Our target is a tetratricopeptide repeat protein from Bacillus.

Here is its sequence: MKDEYMTPITYYIRAERQFPGISVSIEKAEFQFKMAEVYYHMKMTIVSMYFAERAYNIYKKYELYSVRLIQCHFVIAGNYDDLENHEKALPHLNQALRGA

And here is the starting nanobody, numbered straight along the chain rather than by an antibody scheme: QVQLVESGGGLVQAGGSLRLSCAASGNISSLNVVGWYRQTPGSQRELVATILIFRRSGAGNTNYVDSVKGRFTISGDNAKNTVYLQMSSLKPEDTAVYYCNLLMFDRATVRVYSYWGQGTQVTVSS

The two are predicted to dock like this:
Amino acid sequence: MKDEYMTPITYYIRAERQFPGISVSIEKAEFQFKMAEVYYHMKMTIVSMYFAERAYNIYKKYELYSVRLIQCHFVIAGNYDDLENHEKALPHLNQALRGA
Amino acid sequence: QVQLVESGGGLVQAGGSLRLSCAASGNISSLNVVGWYRQTPGSQRELVATILIFRRSGAGNTNYVDSVKGRFTISGDNAKNTVYLQMSSLKPEDTAVYYCNLLMFDRATVRVYSYWGQGTQVTVSS
């Protein structure tokens, strides 16, 4: 079982060599993910999902932090589940399984 | 925290059947995914079947790897916090340690957590 509680400095060093400017983009994605969490707690589902989608797109672009991709899908699915919209939640859960 | 306990493994002849159980203890969220995996020595764990569980609305979608379609059935019992893998028409190739995995969305932390059981041995003799 792997924990995601920390982004190792080695990820930043390797990623910056391959993709200059990536550390700034990752900081932005982490901020957006934090906003998705905050707005999820506030029951602002559309705003929460907006930030989760934006964070997801950055994480996916650099193919880093596969655990974060899973987290983004589950945050979106959690928002849809709270709205009782299981039809829209299902695709995100299926995609999270593929990123495991 | 959450603990998973697999049971139902054993020795069975080819063509036989077994039902595996994965019982979860602890506080389980209404949004989770349970998967059965299997592993032989020297290989990576292989996903076998998944079930999407919406606890408030009951069991969700199921998916299977091609090699077990039509022979294995995954199902859930929300009242018992248990997921089953019904295995029929067993083949020697199904011999493995079977593990259940729970991916659970915790609404308090807005995080996904992964839990594994200790596994149960299934041995299919020819």

Every structure and binding effect that follows is a computed prediction, and none has been measured.

We begin with V33W, in the binder's CDR1, which comes out far behind the starting design in the prediction. Val33 rests against the target's Leu97, but with tryptophan in its place, the nanobody can no longer be positioned on the target with confidence. The likely reading is that the big indole ring has no room here. The starting design remains our baseline.

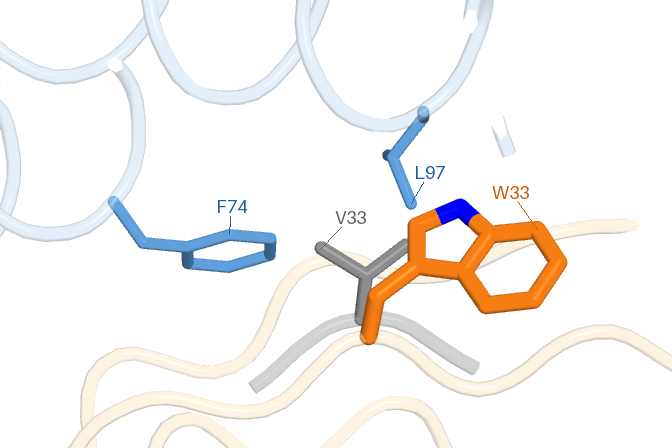
V33W near the target's Phe74 and Leu97, with the old side chain in gray, the new one in orange and target residues in blue. The close-ups each come from a single predicted structure, whose polar contacts are dashed; a bond that most other predictions lack is treated as absent in the text.

At the same position, V33A comes out ahead. Alanine still touches the target's Leu97, and other binder residues join it: framework Tyr37 hydrogen-bonds to that leucine's backbone, and Leu103 meets the target's Ala96 and Leu97. A backbone hydrogen bond from binder Ala108 to target His41 is lost. Trimming the side chain seems to let this face of the nanobody settle closer, and we carry V33A into the baseline.

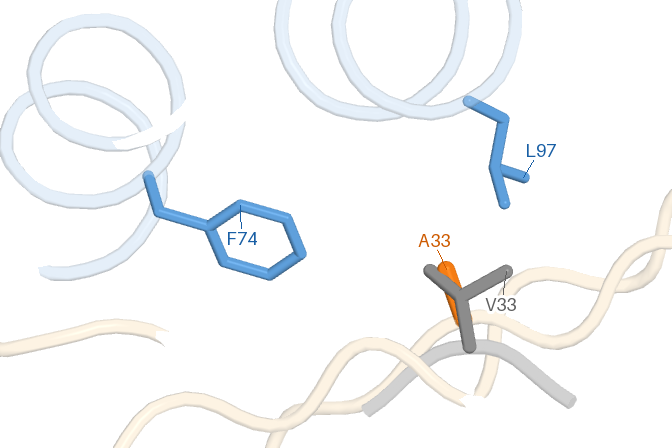
V33A, shown with Phe74 and Leu97 of the target.

Now to CDR3, where L103G falls far behind the baseline. The leucine lies against the target's Phe74, Ala96 and Leu97, and with glycine no reliable binding arrangement is predicted. Removing the side chain probably leaves a hollow over this hydrophobic patch, and it may also loosen the loop. We keep the leucine.

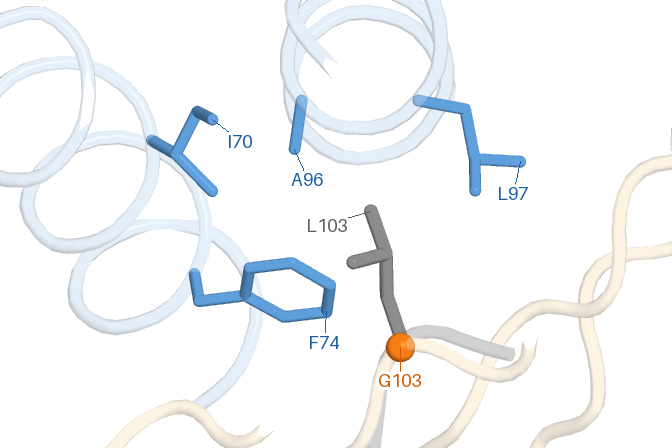
L103G beside the target's Ile70, Phe74, Ala96 and Leu97.

The next candidate carries L52P, in CDR2, and the prediction puts it ahead. Proline touches the same target residues as leucine, Leu90 and Leu93, so the differences lie elsewhere. Binder Leu31 gains contact with target Phe74, and binder Phe54 with target Asp81. In CDR3, Ala108 recovers its backbone hydrogen bond to target His41, while Val112 loses its own to target Gln71. Perhaps the more compact side chain lets the loops sit more comfortably. The baseline now holds V33A and L52P.

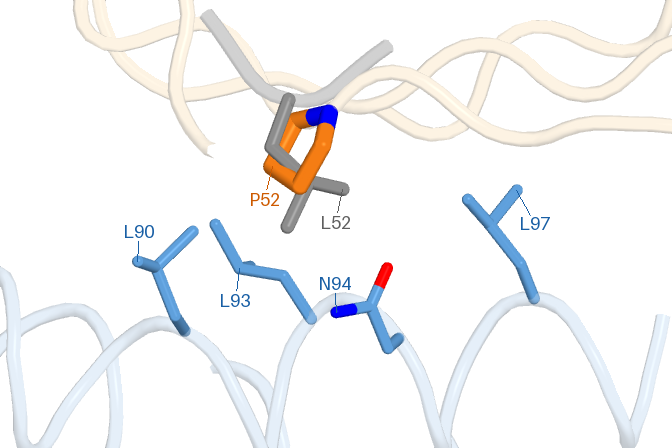
L52P with target residues Leu90, Leu93, Asn94 and Leu97.

One step along CDR2, I53N comes out ahead in the prediction. The isoleucine has no steady partner on the target, and asparagine only grazes the target's Leu90 and Leu93. Around it, though, the binder trades contacts. Its Phe54 leaves the target's Asp81, His86 and Ala89, while its Arg56 hydrogen-bonds to that histidine. Binder Asn61 gains a backbone hydrogen bond with target Asn94, and binder Ala33 reaches target Leu93. The benefit therefore looks indirect, a matter of how the loop is arranged. I53N joins the baseline.

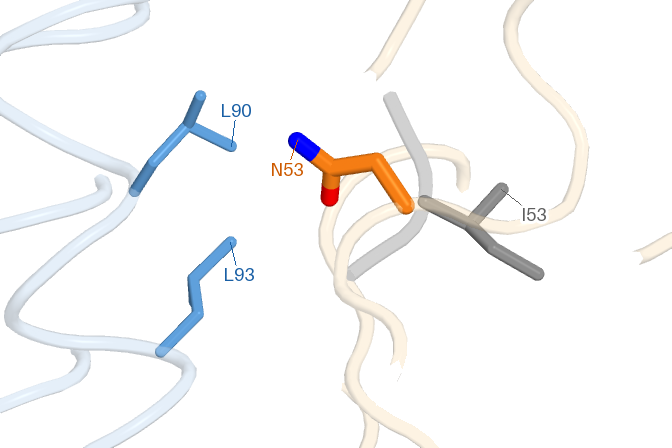
I53N near Leu90 and Leu93 of the target.

Back in CDR1, G35E lands far behind. Glutamate, like glycine, only brushes the target's Leu97, but the whole nanobody shifts. Binder Leu31 loses the target's Asp81 and Leu93, and binder Ala33 also slips off that leucine. New contacts, such as binder Pro52 against target Leu97, do not compensate. A charged side chain is probably hard to accommodate in a tight, nonpolar spot, and glycine stays.

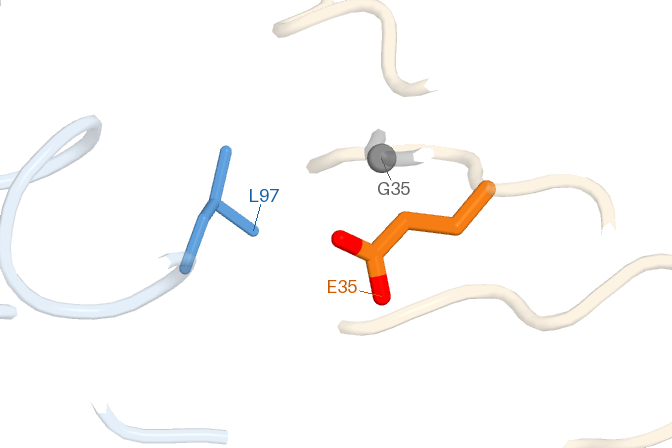
G35E and the target's Leu97.

Returning to CDR2, N53Y comes out about level with the baseline. Where asparagine hardly reaches the target, tyrosine hydrogen-bonds to the target's Asp81 and lies against that residue, His86, Leu90 and Leu93. Meanwhile, binder Arg56 gives up its salt bridge to the same aspartate. The gain and the loss may cancel, which reminds us that a better-connected side chain need not improve predicted binding. We keep Asn53.

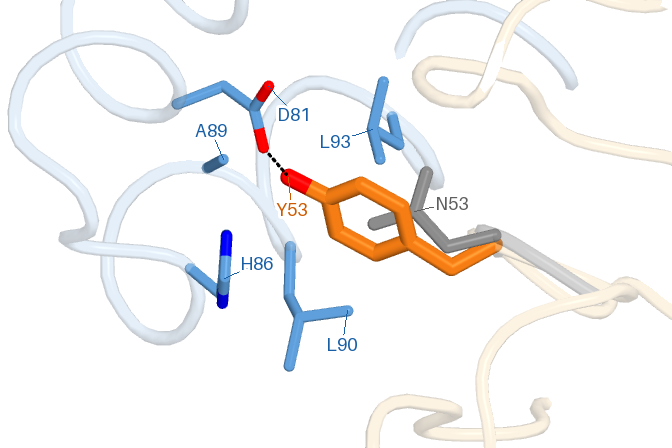
N53Y among the target's Asp81, His86, Ala89, Leu90 and Leu93.

Next door, P52I leaves the prediction essentially unchanged. Isoleucine covers the target's Leu90, Leu93 and Asn94 just as proline does, although the hydrogen bonds from binder Arg56 to target His86 and from binder Asn61 to target Asn94 drop out. So the proline ring is apparently not essential, and another nonpolar shape can serve. Pro52 remains in the baseline.

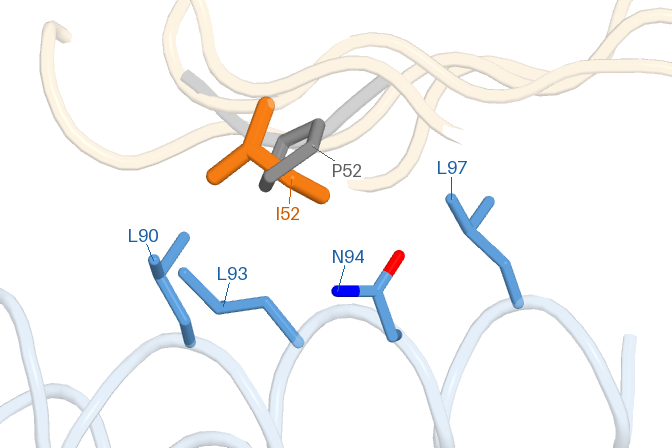
P52I alongside Leu90, Leu93, Asn94 and Leu97 of the target.

In CDR3, the substitution L103I comes out behind. Isoleucine keeps the target's Phe74 and Leu97 but exchanges Ala96 for Ile70. Elsewhere, binder Val112 loses target Ile70, binder Trp116 loses target Ala100, and binder Arg107 loses its hydrogen bond to target Tyr40. Leucine and isoleucine are the same size, so this points to shape: branching next to the backbone seems to fit less well.

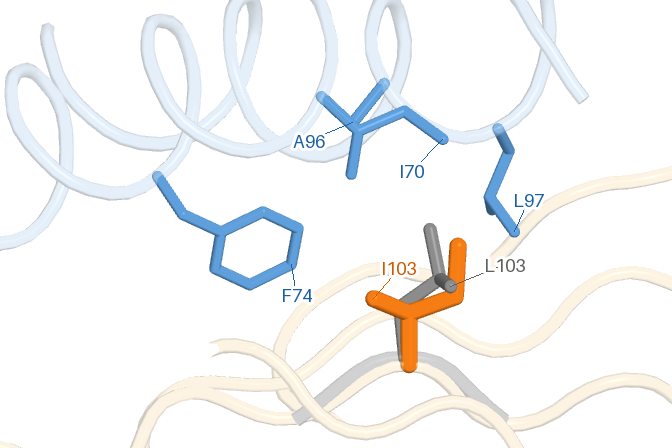
L103I with the target's Ile70, Phe74, Ala96 and Leu97.

With A33P, in CDR1, the candidate falls behind the baseline. Proline retains alanine's contacts with the target's Leu93 and Leu97 and adds Phe74. However, the salt bridge from binder Arg56 to target Asp81 disappears, as does the hydrogen bond from binder Asn63 to target Asn94, even as other hydrogen bonds form. Extra bulk is a plausible cause, consistent with valine and tryptophan here, and proline may also strain the backbone. Alanine stays.

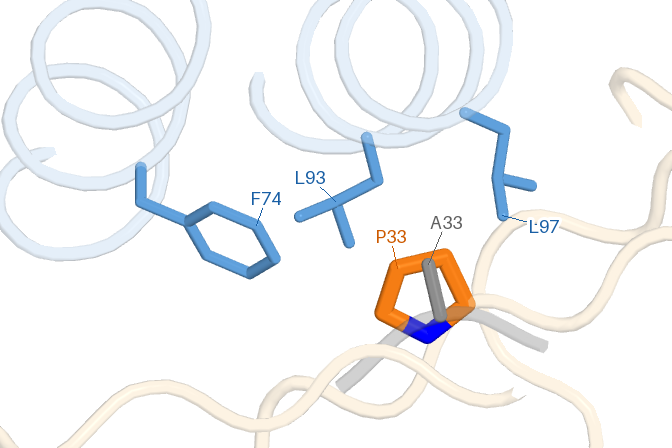
A33P near target residues Phe74, Leu93 and Leu97.

Also in CDR1, G35L comes out behind in the prediction. Leucine makes real contact with the target's Leu97, which glycine scarcely reaches, but the nanobody moves. Binder Tyr37 loses its hydrogen bond to the Leu97 backbone, binder Ala33 loses target Leu93, and framework Leu47 loses target Arg98. A nonpolar side chain costs less than glutamate here, yet it still appears to act as a wedge between the surfaces.

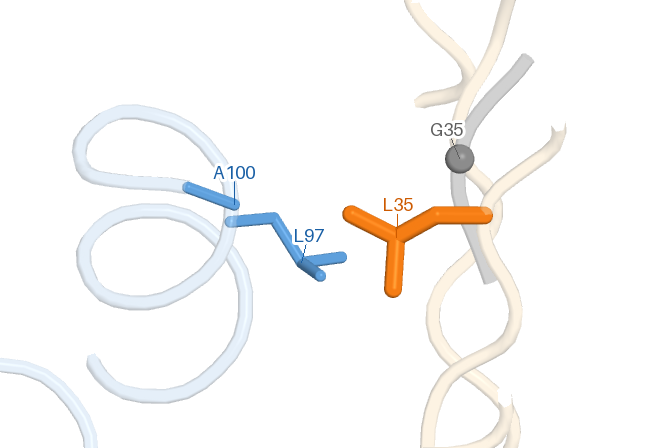
G35L beside the target's Leu97 and Ala100.

Out on CDR3, A108Q comes out neither ahead nor behind. Alanine and glutamine both just skim the target's His41, and the other contacts are unchanged. This side chain probably faces mostly solvent, where a longer polar group makes little difference. The baseline keeps its alanine.

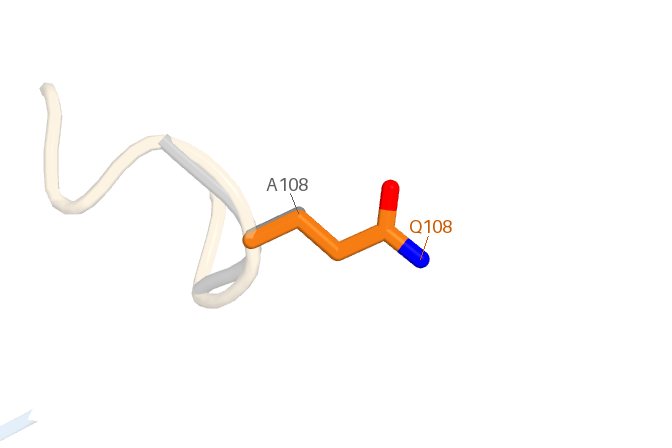
A108Q, with no target residue close enough to be drawn.

The prediction places T50F, in CDR2, far behind. Threonine both hydrogen-bonds to the target's Asn94 and rests against its Leu97. Phenylalanine touches both residues but cannot supply that hydrogen bond. Binder Asn61 also loses its backbone hydrogen bond with Asn94, and binder Ala33 and Leu47 come away from target Leu93 and Arg98, respectively. The missing hydroxyl and the added bulk probably both matter, though this candidate cannot separate them.

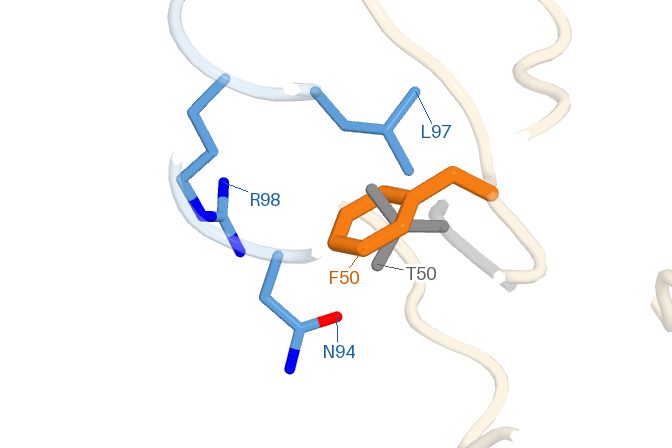
T50F with Asn94, Leu97 and Arg98 of the target.

Then comes L103F, in CDR3, which ends up behind the baseline. The ring keeps the target's Phe74 and Leu97 and extends to Ile70 and Ala100, but it loses Ala96, and binder Val112 no longer touches Ile70. As with isoleucine, the new residue seems to take over a neighbor's contact while giving up one of leucine's own.

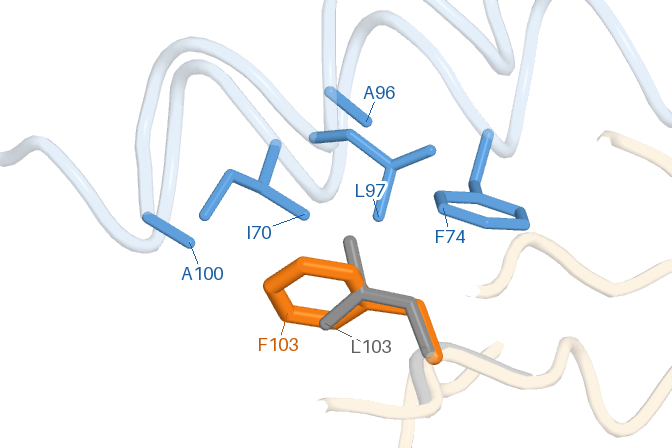
L103F among the target's Ile70, Phe74, Ala96, Leu97 and Ala100.

G35R, in CDR1, comes out far behind. Arginine reaches beyond glycine's glancing contact to lie along the target's Leu97 and Ala100. The binder pays as it does with leucine here: its Ala33, Tyr37 and Leu47 lose their respective links to target Leu93, Leu97 and Arg98. Together, the substitutions at this position suggest that bulk is unwelcome and that charged bulk is more costly still.

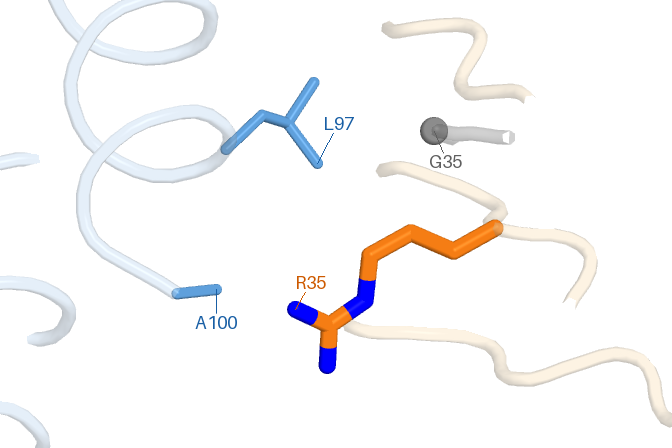
G35R near Leu97 and Ala100 of the target.

In CDR3, F105V trails the baseline by a wide margin. Phenylalanine spans the target's Tyr40, Phe74, Val75 and Gly78, whereas valine reaches only Phe74. Binder Arg107 also stops resting against Tyr40. A glycine in a target helix leaves a shallow recess that a flat ring can cover, and valine is presumably too short to do so.

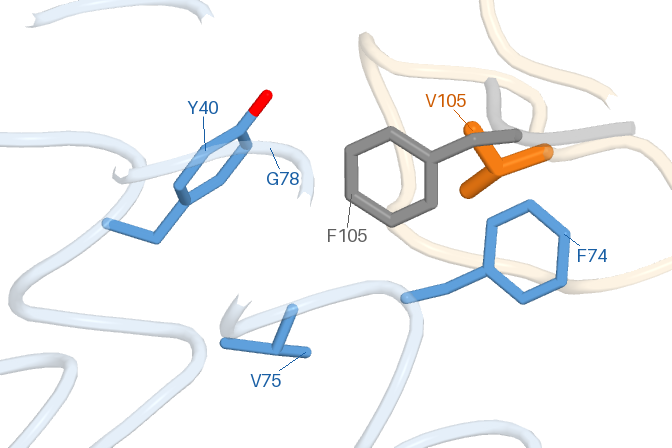
F105V with the target's Tyr40, Phe74, Val75 and Gly78.

In the same loop, L103V comes out far behind in the prediction. Valine still touches the target's Phe74 and Leu97, but Ala96 is lost, along with the contact between binder Trp116 and target Ala100. A new hydrogen bond from binder Asn63 to target Arg98 does not make up for it. Valine branches like isoleucine and has less reach, which may explain the larger setback.

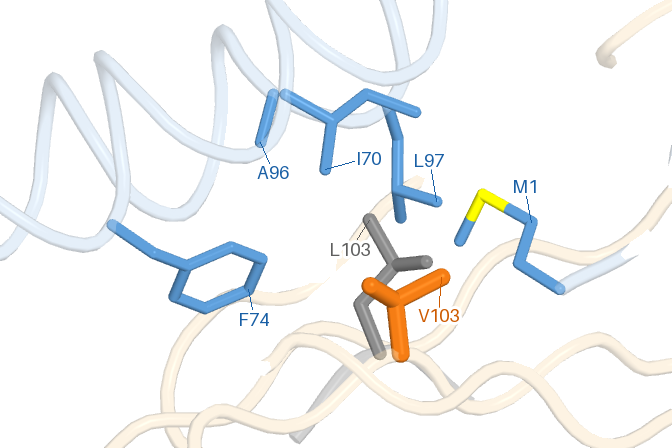
L103V shown with target residues including Ile70, Phe74, Ala96 and Leu97.

The best design overall, then, carries V33A, L52P and I53N. It comes out far ahead of the starting nanobody in the prediction, and its interface is modelled with confidence.

Here is its sequence: QVQLVESGGGLVQAGGSLRLSCAASGNISSLNAVGWYRQTPGSQRELVATIPNFRRSGAGNTNYVDSVKGRFTISGDNAKNTVYLQMSSLKPEDTAVYYCNLLMFDRATVRVYSYWGQGTQVTVSS

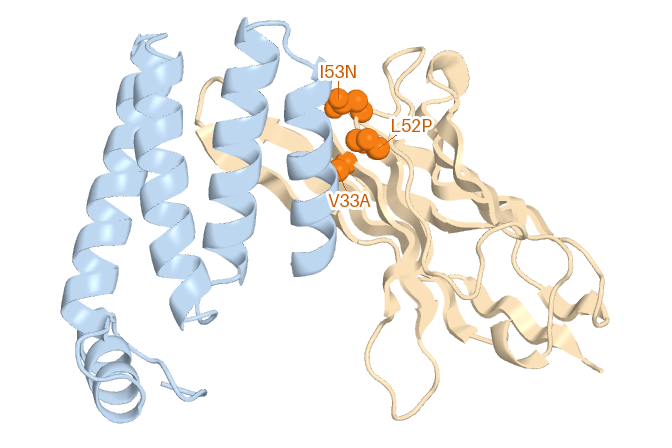
The whole final complex, with the target in pale blue, the binder in pale orange and the side chains that differ from the start as orange spheres.

So what does this target want from a binder? The predictions favor closely fitted nonpolar side chains over its helical surface around Phe74, Leu93 and Leu97. In the binder's CDR3, that means leucine at 103, where smaller, larger and differently branched residues all fall behind, and the broad ring of phenylalanine at 105. In CDR1 they favor very small residues, alanine at 33 and glycine at 35, apparently so that framework Tyr37 and Leu47 can reach the target.

Around this core, the favored design supplies polar partners. Binder Thr50, Asn61 and Asn63 hydrogen-bond with the target's Asn94. Binder Arg56 forms a salt bridge with target Asp81, and binder Arg107 with both Asp81 and Asp82, though of these polar positions only 50 is tested by substitution. There is more freedom at binder positions 52, 53 and 108: proline or isoleucine serves at 52, asparagine or tyrosine at 53, and alanine or glutamine at 108.

What the predictions disfavor is added bulk at 33, bulk or charge at 35, an aromatic ring in place of the small hydroxyl side chain at 50, and shortening at 103 or 105. Above all, they favor side chains that let their neighbors stay in contact with the target.